The target is a gamma-glutamylcyclotransferase AIG2-like domain-containing protein from Opitutae.

Target sequence: MSVSRSQYLFAYGTLRTEEIESGLHGPKRLSTSAAKAPGRLYILKEGYPILLIEPGNHIATASHKWESDWEKACAKLAAGAFRFTSQPSIEGELIEIPWERGVFDRPDSWEGFSIGSNSVYQRMAVPVLRADGVILPAWAYGCTKIPDLAIPFDGNRWIRPEGL

Starting antibody Fv, numbered sequentially along each chain: VH: QVQLVQSGAEVKKPGASVKVSCKASGYTFTIFFMHWVRQAPGQGLEWMGWIDLDDGETNYAQKFQGRVTMTRDTSISTAYMELSRLRSDDTAVYYCARLTGFADKSTINLDDYWGQGTLVTVSS VL: DIQMTQSPSSLSASVGDRVTITCRASQSIYGFLNWYQQKPGKAPKLLIYAISNLQSGVPSRFSGSGSGTDFTLTISSLQPEDFATYYCQQGFDGVWTFGQGTKVEIK

Predicted starting complex, target first:
């Protein structure tokens, strides 16, 4: 039986539906739902948020083999090979996107990410808790080390600063 | 076609070790995990652990911690389970399995596959 | 480890009967609840994944439900080929646990 396939992006900053950047730079979206991710938010010098991803929740890395990357994330999730050290609390959106080559070209460019780069944002797969209680894998733009000069965000939902 | 073919039946004495092999074909070996599950005669299924075939990371059931070792050889697409210090209650059929039960229908290609099972008999 | 308590351990039913098997987890397992069927002499077969999703090729008379710690497998109209042992299984937190099984016998 043929089934339409998709994958997910977790958006917690400028790529959220309410932000102007989502229409300009975001991927094609099939659906959107409220979700929470594990980790902690930091604020970069410019005021943008970055998600610190714990090593146990980094379940795939973006590569040129985009189909295998997603299959690996799904396999890790199915095995329970991830670790919530606390309840997922970082508020954002789980964006359903098509199963197509190149669907991340625009948001990757916006985040300054390319495969193999040492950019501040890296596209990594993480487990995400959707509002209905289902845990799903999702791509997210984040980091595994706190960037230089980043400060902790006091809260679970990024609020765009005035003037940004 | 996905296949998991296990090594043949073994008879062991108490205190010995057994190493069961599981050769995979028909898919990209390293994407998935390999699980080991055993079933003693007339009893239920008992999960022993898994191995991430990509990096070799393992996680074992508490009951088997310290007695089980799971490994793989990616060059021949083969997973191994070794159980040491065998005792008579380790008599069971041992299965390898690619288990993928997953919540998201976007990954419907991830079917479960089981090896044929390997009978290990531990007799005193 | 998370304990899975399955009930009943066995049951007998007639063709056409509605059969219900329950499974209780010792803590919340966030939807990582699967059901397996095993026939004599064969490896287990996945029926239902993530509480309520039917695996490809599984007849629609099988259904799963539940939340939190309490889960149910239902066979709406039992068929002769459904006699088997059924297992629930949890996979949350990287350590898998099977229930002890429910043997379903056809009268």
């Amino acid at each position: 039986m043929s089934v339409s396939r998709s994958q997910y992006l977790f958006a917690y900053g400028t790529l959220r539906t309410e932000e102007i950047e989502s229409g300009l730079h975001g991927p094609k979206r099939l659906s959107t739902s409220a979700a929470k991710a594990p980790g902690r938010l930091y604020i970069l010098k410019e005021g943008y948020p970055i998600l610190l991803i714990e090593p146990g929740n980094h379940i795939a890395t973006a590569s040129h083999k985009w189909e295998s990357d997603w299959e690996k994330a799904c396999a890790k999730l199915a095995a329970g090979a991830f670790r919530f050290t606390s309840q997922p609390s970082i508020e954002g959106e789980l964006i359903e996107i098509p199963w197509e080559r190149g669907v991340f070209d625009r948001p990757d460019s916006w985040e300054g990410f390319s495969i193999g780069s040492n950019s501040v944002y890296q596209r990594m797969a993480v487990p995400v808790l959707r509002a209905d209680g289902v845990i799903l894998p999702a791509w997210a733009y984040g980091c595994t080390k706190i960037p230089d000069l980043a400060i902790p965000f006091d809260g679970n939902r990024w609020i765009r600063p005035e003037g940004l | 076609q996905v296949q998991l073919v296990q090594s043949g039946a073994e008879v062991k004495k108490p205190g010995a070790s057994v190493k069961v092999s599981c050769k995979a074909s028909g898919y990209t070996f390293t994407i998935f995990f390999m699980h080991w599950v055993r079933q003693a005669p007339g009893q239920g299924l008992e999960w022993m652990g898994w191995i991430d075939l990509d990096d070799g990371e393992t996680n074992y059931a508490q009951k088997f911690q310290g007695r089980v070792t799971m490994t793989r050889d990616t060059s021949i697409s083969t997973a191994y389970m070794e159980l040491s210090r065998l005792r008579s209650d380790d008599t069971a059929v041992y299965y390898c399995a690619r288990l993928t039960g997953f919540a998201d229908k976007s990954t419907i290609n991830l079917d479960d596959y089981w090896g044929q099972g390997t009978l290990v008999t531990v007799s005193s | 480890d998370i304990q899975m308590t399955q009930s009943p351990s066995s049951l007998s039913a007639s063709v056409g009967d509605r059969v219900t098997i329950t499974c209780r987890a010792s803590q919340s397992i966030y939807g990582f609840l699967n059901w397996y069927q095993q026939k004599p002499g064969k490896a287990p077969k996945l029926l239902i994944y993530a509480i309520s999703n039917l695996q490809s090729g599984v007849p629609s008379r099988f259904s799963g439900s539940g939340s939190g710690t309490d889960f149910t497998l239902t066979i709406s109209s039992l068929q002769p080929e459904d006699f088997a042992t059924y297992y629930c299984q949890q996979g949350f937190d990287g350590v898998w646990t099977f229930g002890q099984g429910t043997k379903v016998e056809i009268k």

Nothing here is measured in an assay; the structures and all effects on binding are a model's predictions.

The first candidate combines heavy F33Y with light W96L and is predicted to be very harmful relative to the starting design. Heavy F33 lies against target A75, K76, A79 and A81, while light W96 touches target A79 and hydrogen-bonds to its backbone. Leucine's side chain cannot make that bond, and tyrosine brings a hydroxyl to a largely nonpolar patch. Either could matter, but the candidate has no reliable modelled placement to show which. The starting design remains the template, the best so far on which each candidate is built.

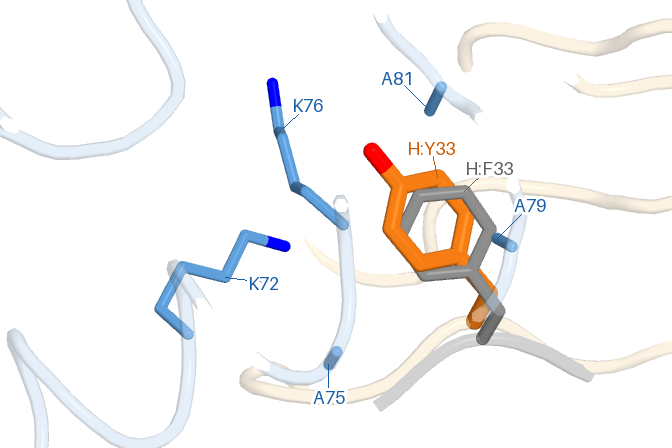
Heavy F33Y overlaid on the template's pose, with the old side chain in gray, the new one in orange and target K72, A75, K76, A79 and A81 in blue. Throughout, dashed lines are the polar contacts of just the one model drawn; the text goes by what most predictions agree on, which may be fewer bonds.

Heavy D54S with light G91L is strongly disfavored by the calculation. In the template, heavy D54 only grazes target K72, and light G91 sits just within reach of target A79 and G80. Serine removes a negative charge near a lysine, and leucine may crowd a spot that suits glycine. Both are guesses, since the new binding geometry is uncertain.

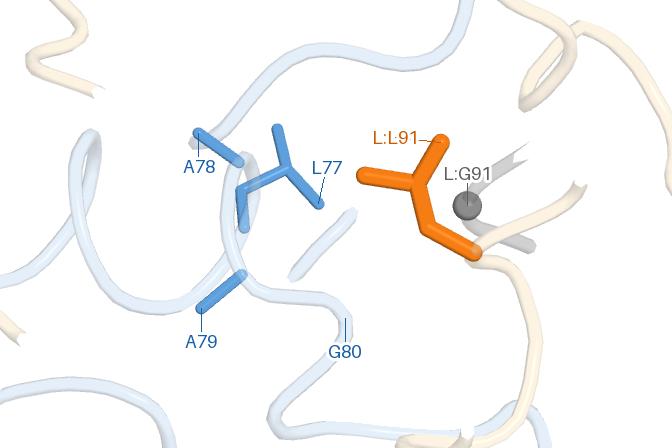
Light G91L beside target L77, A78, A79 and G80.

Light Y30W, on its own, is predicted to be very harmful. The tyrosine hydrogen-bonds to target Q87 and rests on target I135. Tryptophan is also aromatic, but its larger ring and differently placed donor may fit poorly here. The model cannot settle on a placement for this candidate.

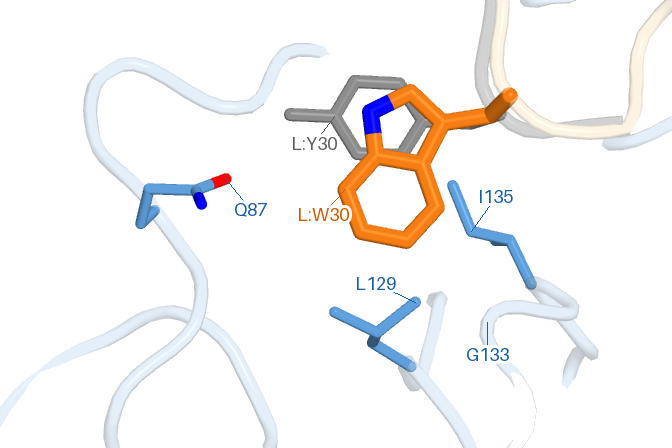
Light Y30W overlaid on the template's pose, near target Q87, L129, G133 and I135.

Heavy A103P is favored by the calculation. The alanine, in CDR-H3, has no consistent partner, whereas proline nestles against target L77 and I135, two hydrophobic side chains that suit its ring. Farther along the loop, heavy S106 gains a hydrogen bond to target Y8 and heavy I108 meets target E71. This suggests that proline's restricted backbone also helps shape the loop. The candidate becomes the template.

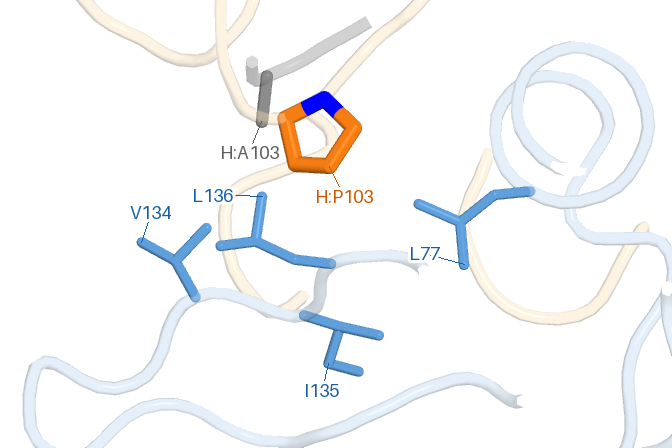
Heavy A103P with target L77, V134, I135 and L136.

The pairing of light Y30F and light G91D is predicted to be very harmful. Phenylalanine keeps a ring for target L129 and I135 but lacks the hydroxyl that bonds to target Q87. Aspartate adds bulk and charge where glycine skims target A78, A79 and G80, none of which offers a countercharge. With no trustworthy model of the complex, the cause stays open.

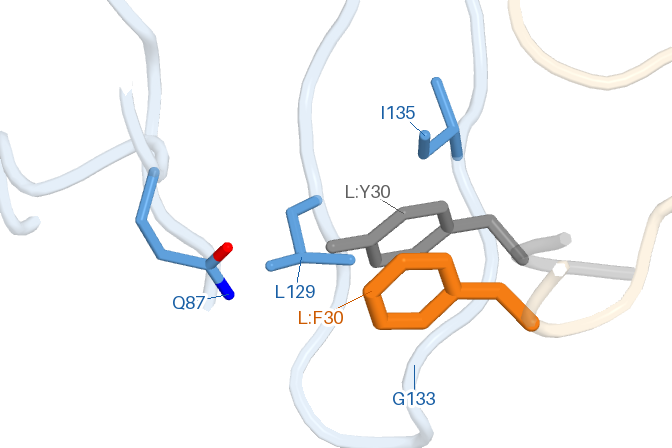
Light Y30F overlaid on the template's pose, near target Q87, L129, G133 and I135.

Heavy D52E plus light Y30M is heavily disfavored. The longer glutamate turns a glancing contact with target K76 into a salt bridge. Methionine still lies against target L129 and I135 but gives up the bond to target Q87, and heavy T107 loses contact with target Y8. These losses may outweigh the new charge pair, though the two replacements cannot be judged separately.

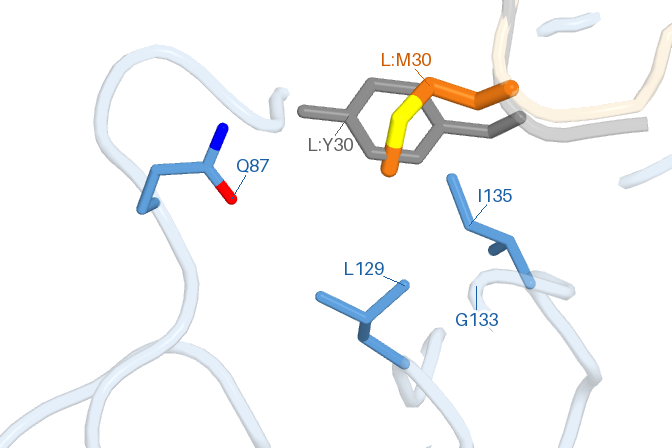
Light Y30M beside target Q87, L129, G133 and I135.

A candidate carrying heavy F102R and light W96V is predicted to be very harmful. Heavy F102 covers target C74, A75 and A78, a nonpolar stretch of helix where arginine makes no lasting contact. The short valine loses both the packing and the backbone hydrogen bond at target A79. Heavy T107 also leaves target Y8, and a new contact between light F92 and target F84 apparently cannot compensate.

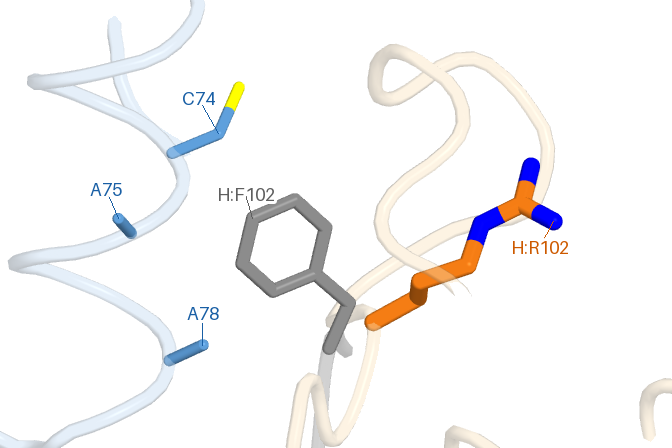
Heavy F102R next to target C74, A75 and A78.

With heavy D52Y and heavy P103H together, the candidate is strongly disfavored. Tyrosine removes a charge at the fringe of target K76, and histidine replaces the proline seated on target L77 and I135. A larger, more polar residue without proline's backbone constraint could unsettle CDR-H3, but the predicted arrangement is too uncertain to confirm it.

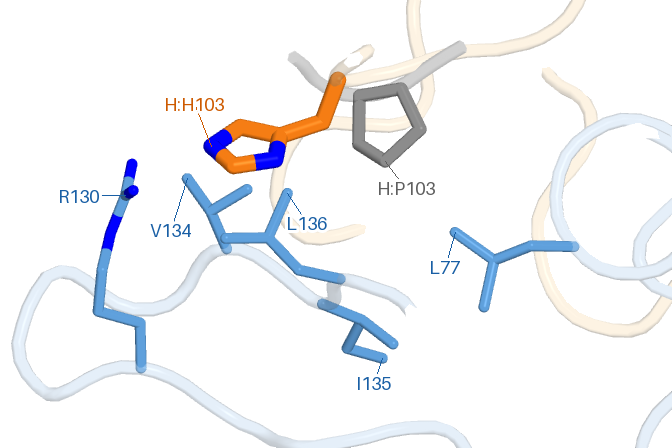
Heavy P103H overlaid on the template's pose, near target L77, R130, V134, I135 and L136.

The single replacement heavy I108K is predicted to be harmful. Isoleucine lies against target E71 and C74. Lysine might be expected to pair with that glutamate, but it contacts target V3 instead. Meanwhile, heavy S106 loses its backbone hydrogen bond with target S6, and heavy T107 comes away from target Y8. The branched hydrophobic side chain probably helps hold its neighbors in place.

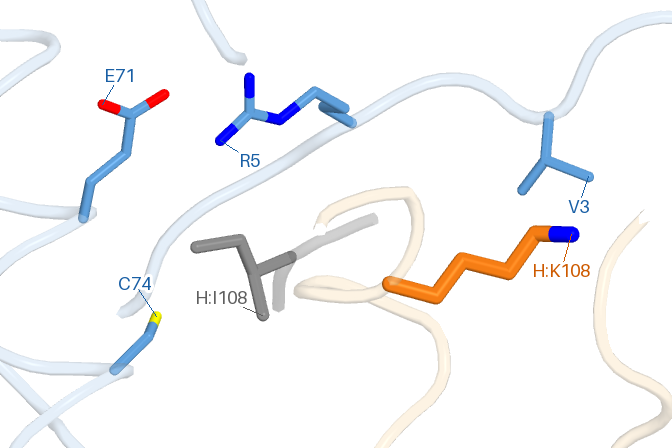
Heavy I108K with target V3, R5, E71 and C74.

Heavy F32Y with light W96H is predicted to be helpful. Heavy F32 only brushes target A75, whereas the tyrosine hydrogen-bonds to target E71. Histidine preserves tryptophan's contact with target A79 and the bond to its backbone. Its ring can donate a hydrogen bond, unlike the leucine and valine tried there. The new bond to the glutamate is a plausible source of the gain, although neither replacement is tested alone. Both enter the template.

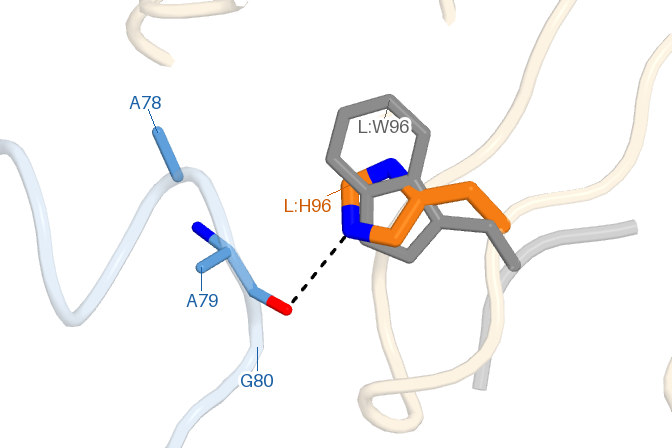
Light W96H beside target A78, A79 and G80.

Heavy F102Y is predicted to be harmless, with no clear gain. In the current template, the phenylalanine touches target C74, L77 and P137. Tyrosine sits against target L77, A78 and I135 and bonds to the backbone of I135, while heavy I108 loses contact with target W70. This looks like an even trade, and the template keeps phenylalanine.

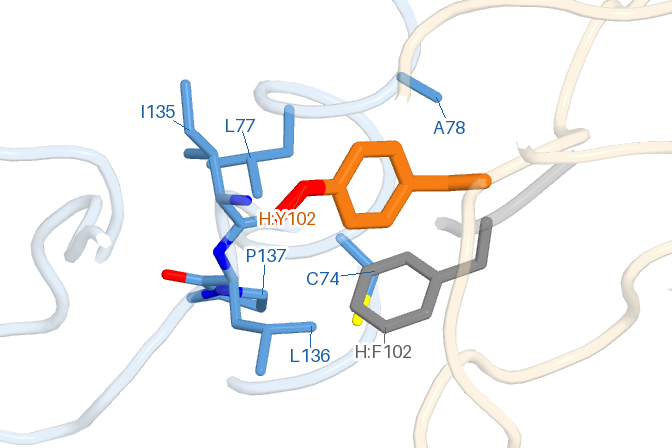
Heavy F102Y among target C74, L77, A78, I135, L136 and P137.

Light G31N together with light D93N is favored by the calculation. Where glycine has no regular partner, light N31 rests on target V134 and hydrogen-bonds to the backbone of target I135. A small amide is well suited to the exposed backbone of a strand. Light N93 stays peripheral, skimming target G80 as the aspartate does, and now F82 too. Elsewhere, heavy I31 loses its packing against target K72. The contacts point toward light N31, but removing the aspartate's charge may also count. The template takes both replacements.

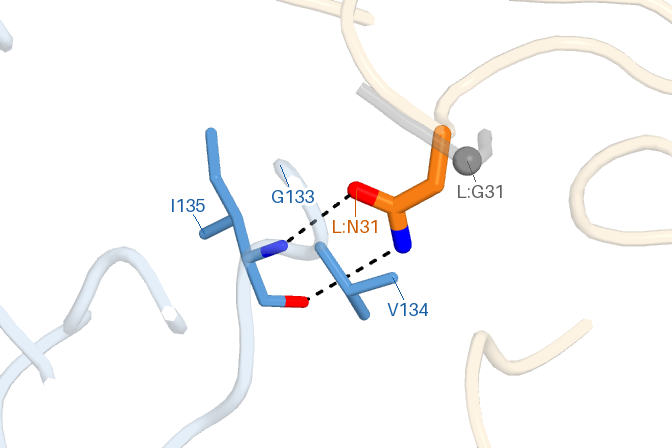
Light G31N alongside target G133, V134 and I135.

Heavy F102L combined with heavy T107L comes out about neutral in the calculation. Heavy L102 hardly reaches target C74, which the phenylalanine contacts directly. Heavy L107 keeps threonine's partners, target Y8 and W70, and adds target C74, L136 and P137. Heavy D52 gains a salt bridge to target K76 and heavy L110 meets target C74, but heavy D104 loses its hydrogen bond to target Y8. The gains and losses seem to cancel, so the template is unchanged.

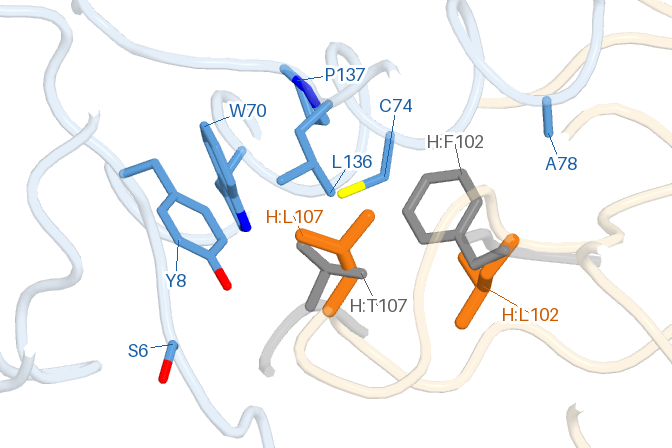
Heavy T107L and heavy F102L with target Y8, W70, C74, L136 and P137.

Heavy T107L alone is predicted to be harmless but no better. The side chain keeps target W70 and exchanges target Y8 for C74. Heavy I31 regains its packing against target K72, while packing is lost between heavy Y32 and target E71 and between heavy I108 and target W70. The added bulk appears merely to redistribute contacts, and threonine stays.

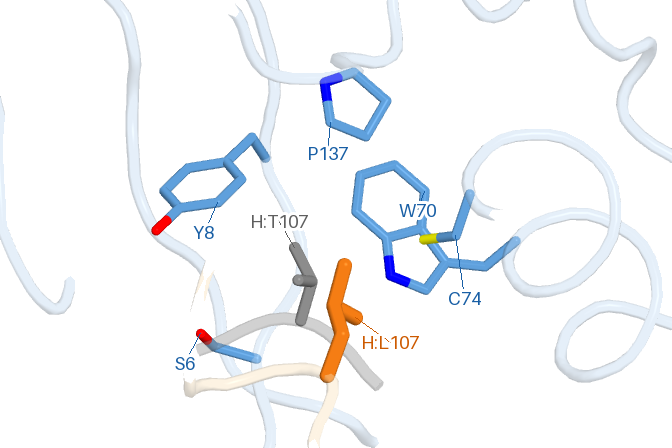
Heavy T107L near target S6, Y8, W70, C74 and P137.

The best design overall carries heavy F32Y and A103P with light G31N, D93N and W96H. The calculation strongly favors it over the start, and its interface is predicted with confidence.

Final sequence: VH: QVQLVQSGAEVKKPGASVKVSCKASGYTFTIYFMHWVRQAPGQGLEWMGWIDLDDGETNYAQKFQGRVTMTRDTSISTAYMELSRLRSDDTAVYYCARLTGFPDKSTINLDDYWGQGTLVTVSS VL: DIQMTQSPSSLSASVGDRVTITCRASQSIYNFLNWYQQKPGKAPKLLIYAISNLQSGVPSRFSGSGSGTDFTLTISSLQPEDFATYYCQQGFNGVHTFGQGTKVEIK

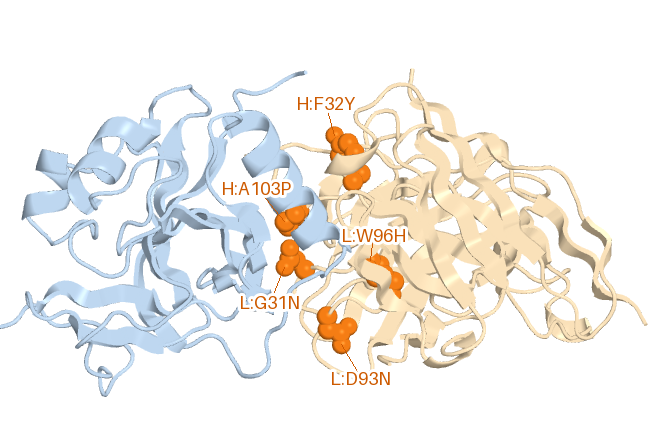
The whole final complex, with the target in pale blue, the binder in pale orange and the side chains that differ from the start as orange spheres.

Against this target, the predictions favor rings on nonpolar surfaces, backed by hydrogen bonds to exposed backbone. Heavy F33 and W50 cover target A79 and A81, and light F32 and F92 meet target F82. The backbone of target A79 takes bonds from heavy W50 and from a ring donor, histidine or tryptophan, at light 96, while light G94 bonds to target G80. Around target I135, the preferred pair is tyrosine at light 30 and asparagine at light 31. That tyrosine's bond to target Q87 is absent from the final model, so the bond alone may not explain the preference.

In CDR-H3, the predictions favor proline at heavy 103 against target L77 and a hydrophobic isoleucine at heavy 108. Heavy 102 tolerates tyrosine, or leucine alongside heavy T107L, and heavy 107 accepts threonine or leucine. Polar partners complete the modelled interface: heavy Y32 for target E71, heavy D52 for target K72, heavy D104 for target Y8 and R130, and heavy S106 for target S6 and Y8.

The clearest things to avoid are tryptophan at light 30 and lysine at heavy 108, each disfavored on its own. Enlarging light G91, putting an aliphatic residue at light 96, charging heavy 102 and replacing heavy P103 with histidine also look risky, though that evidence comes only from paired replacements.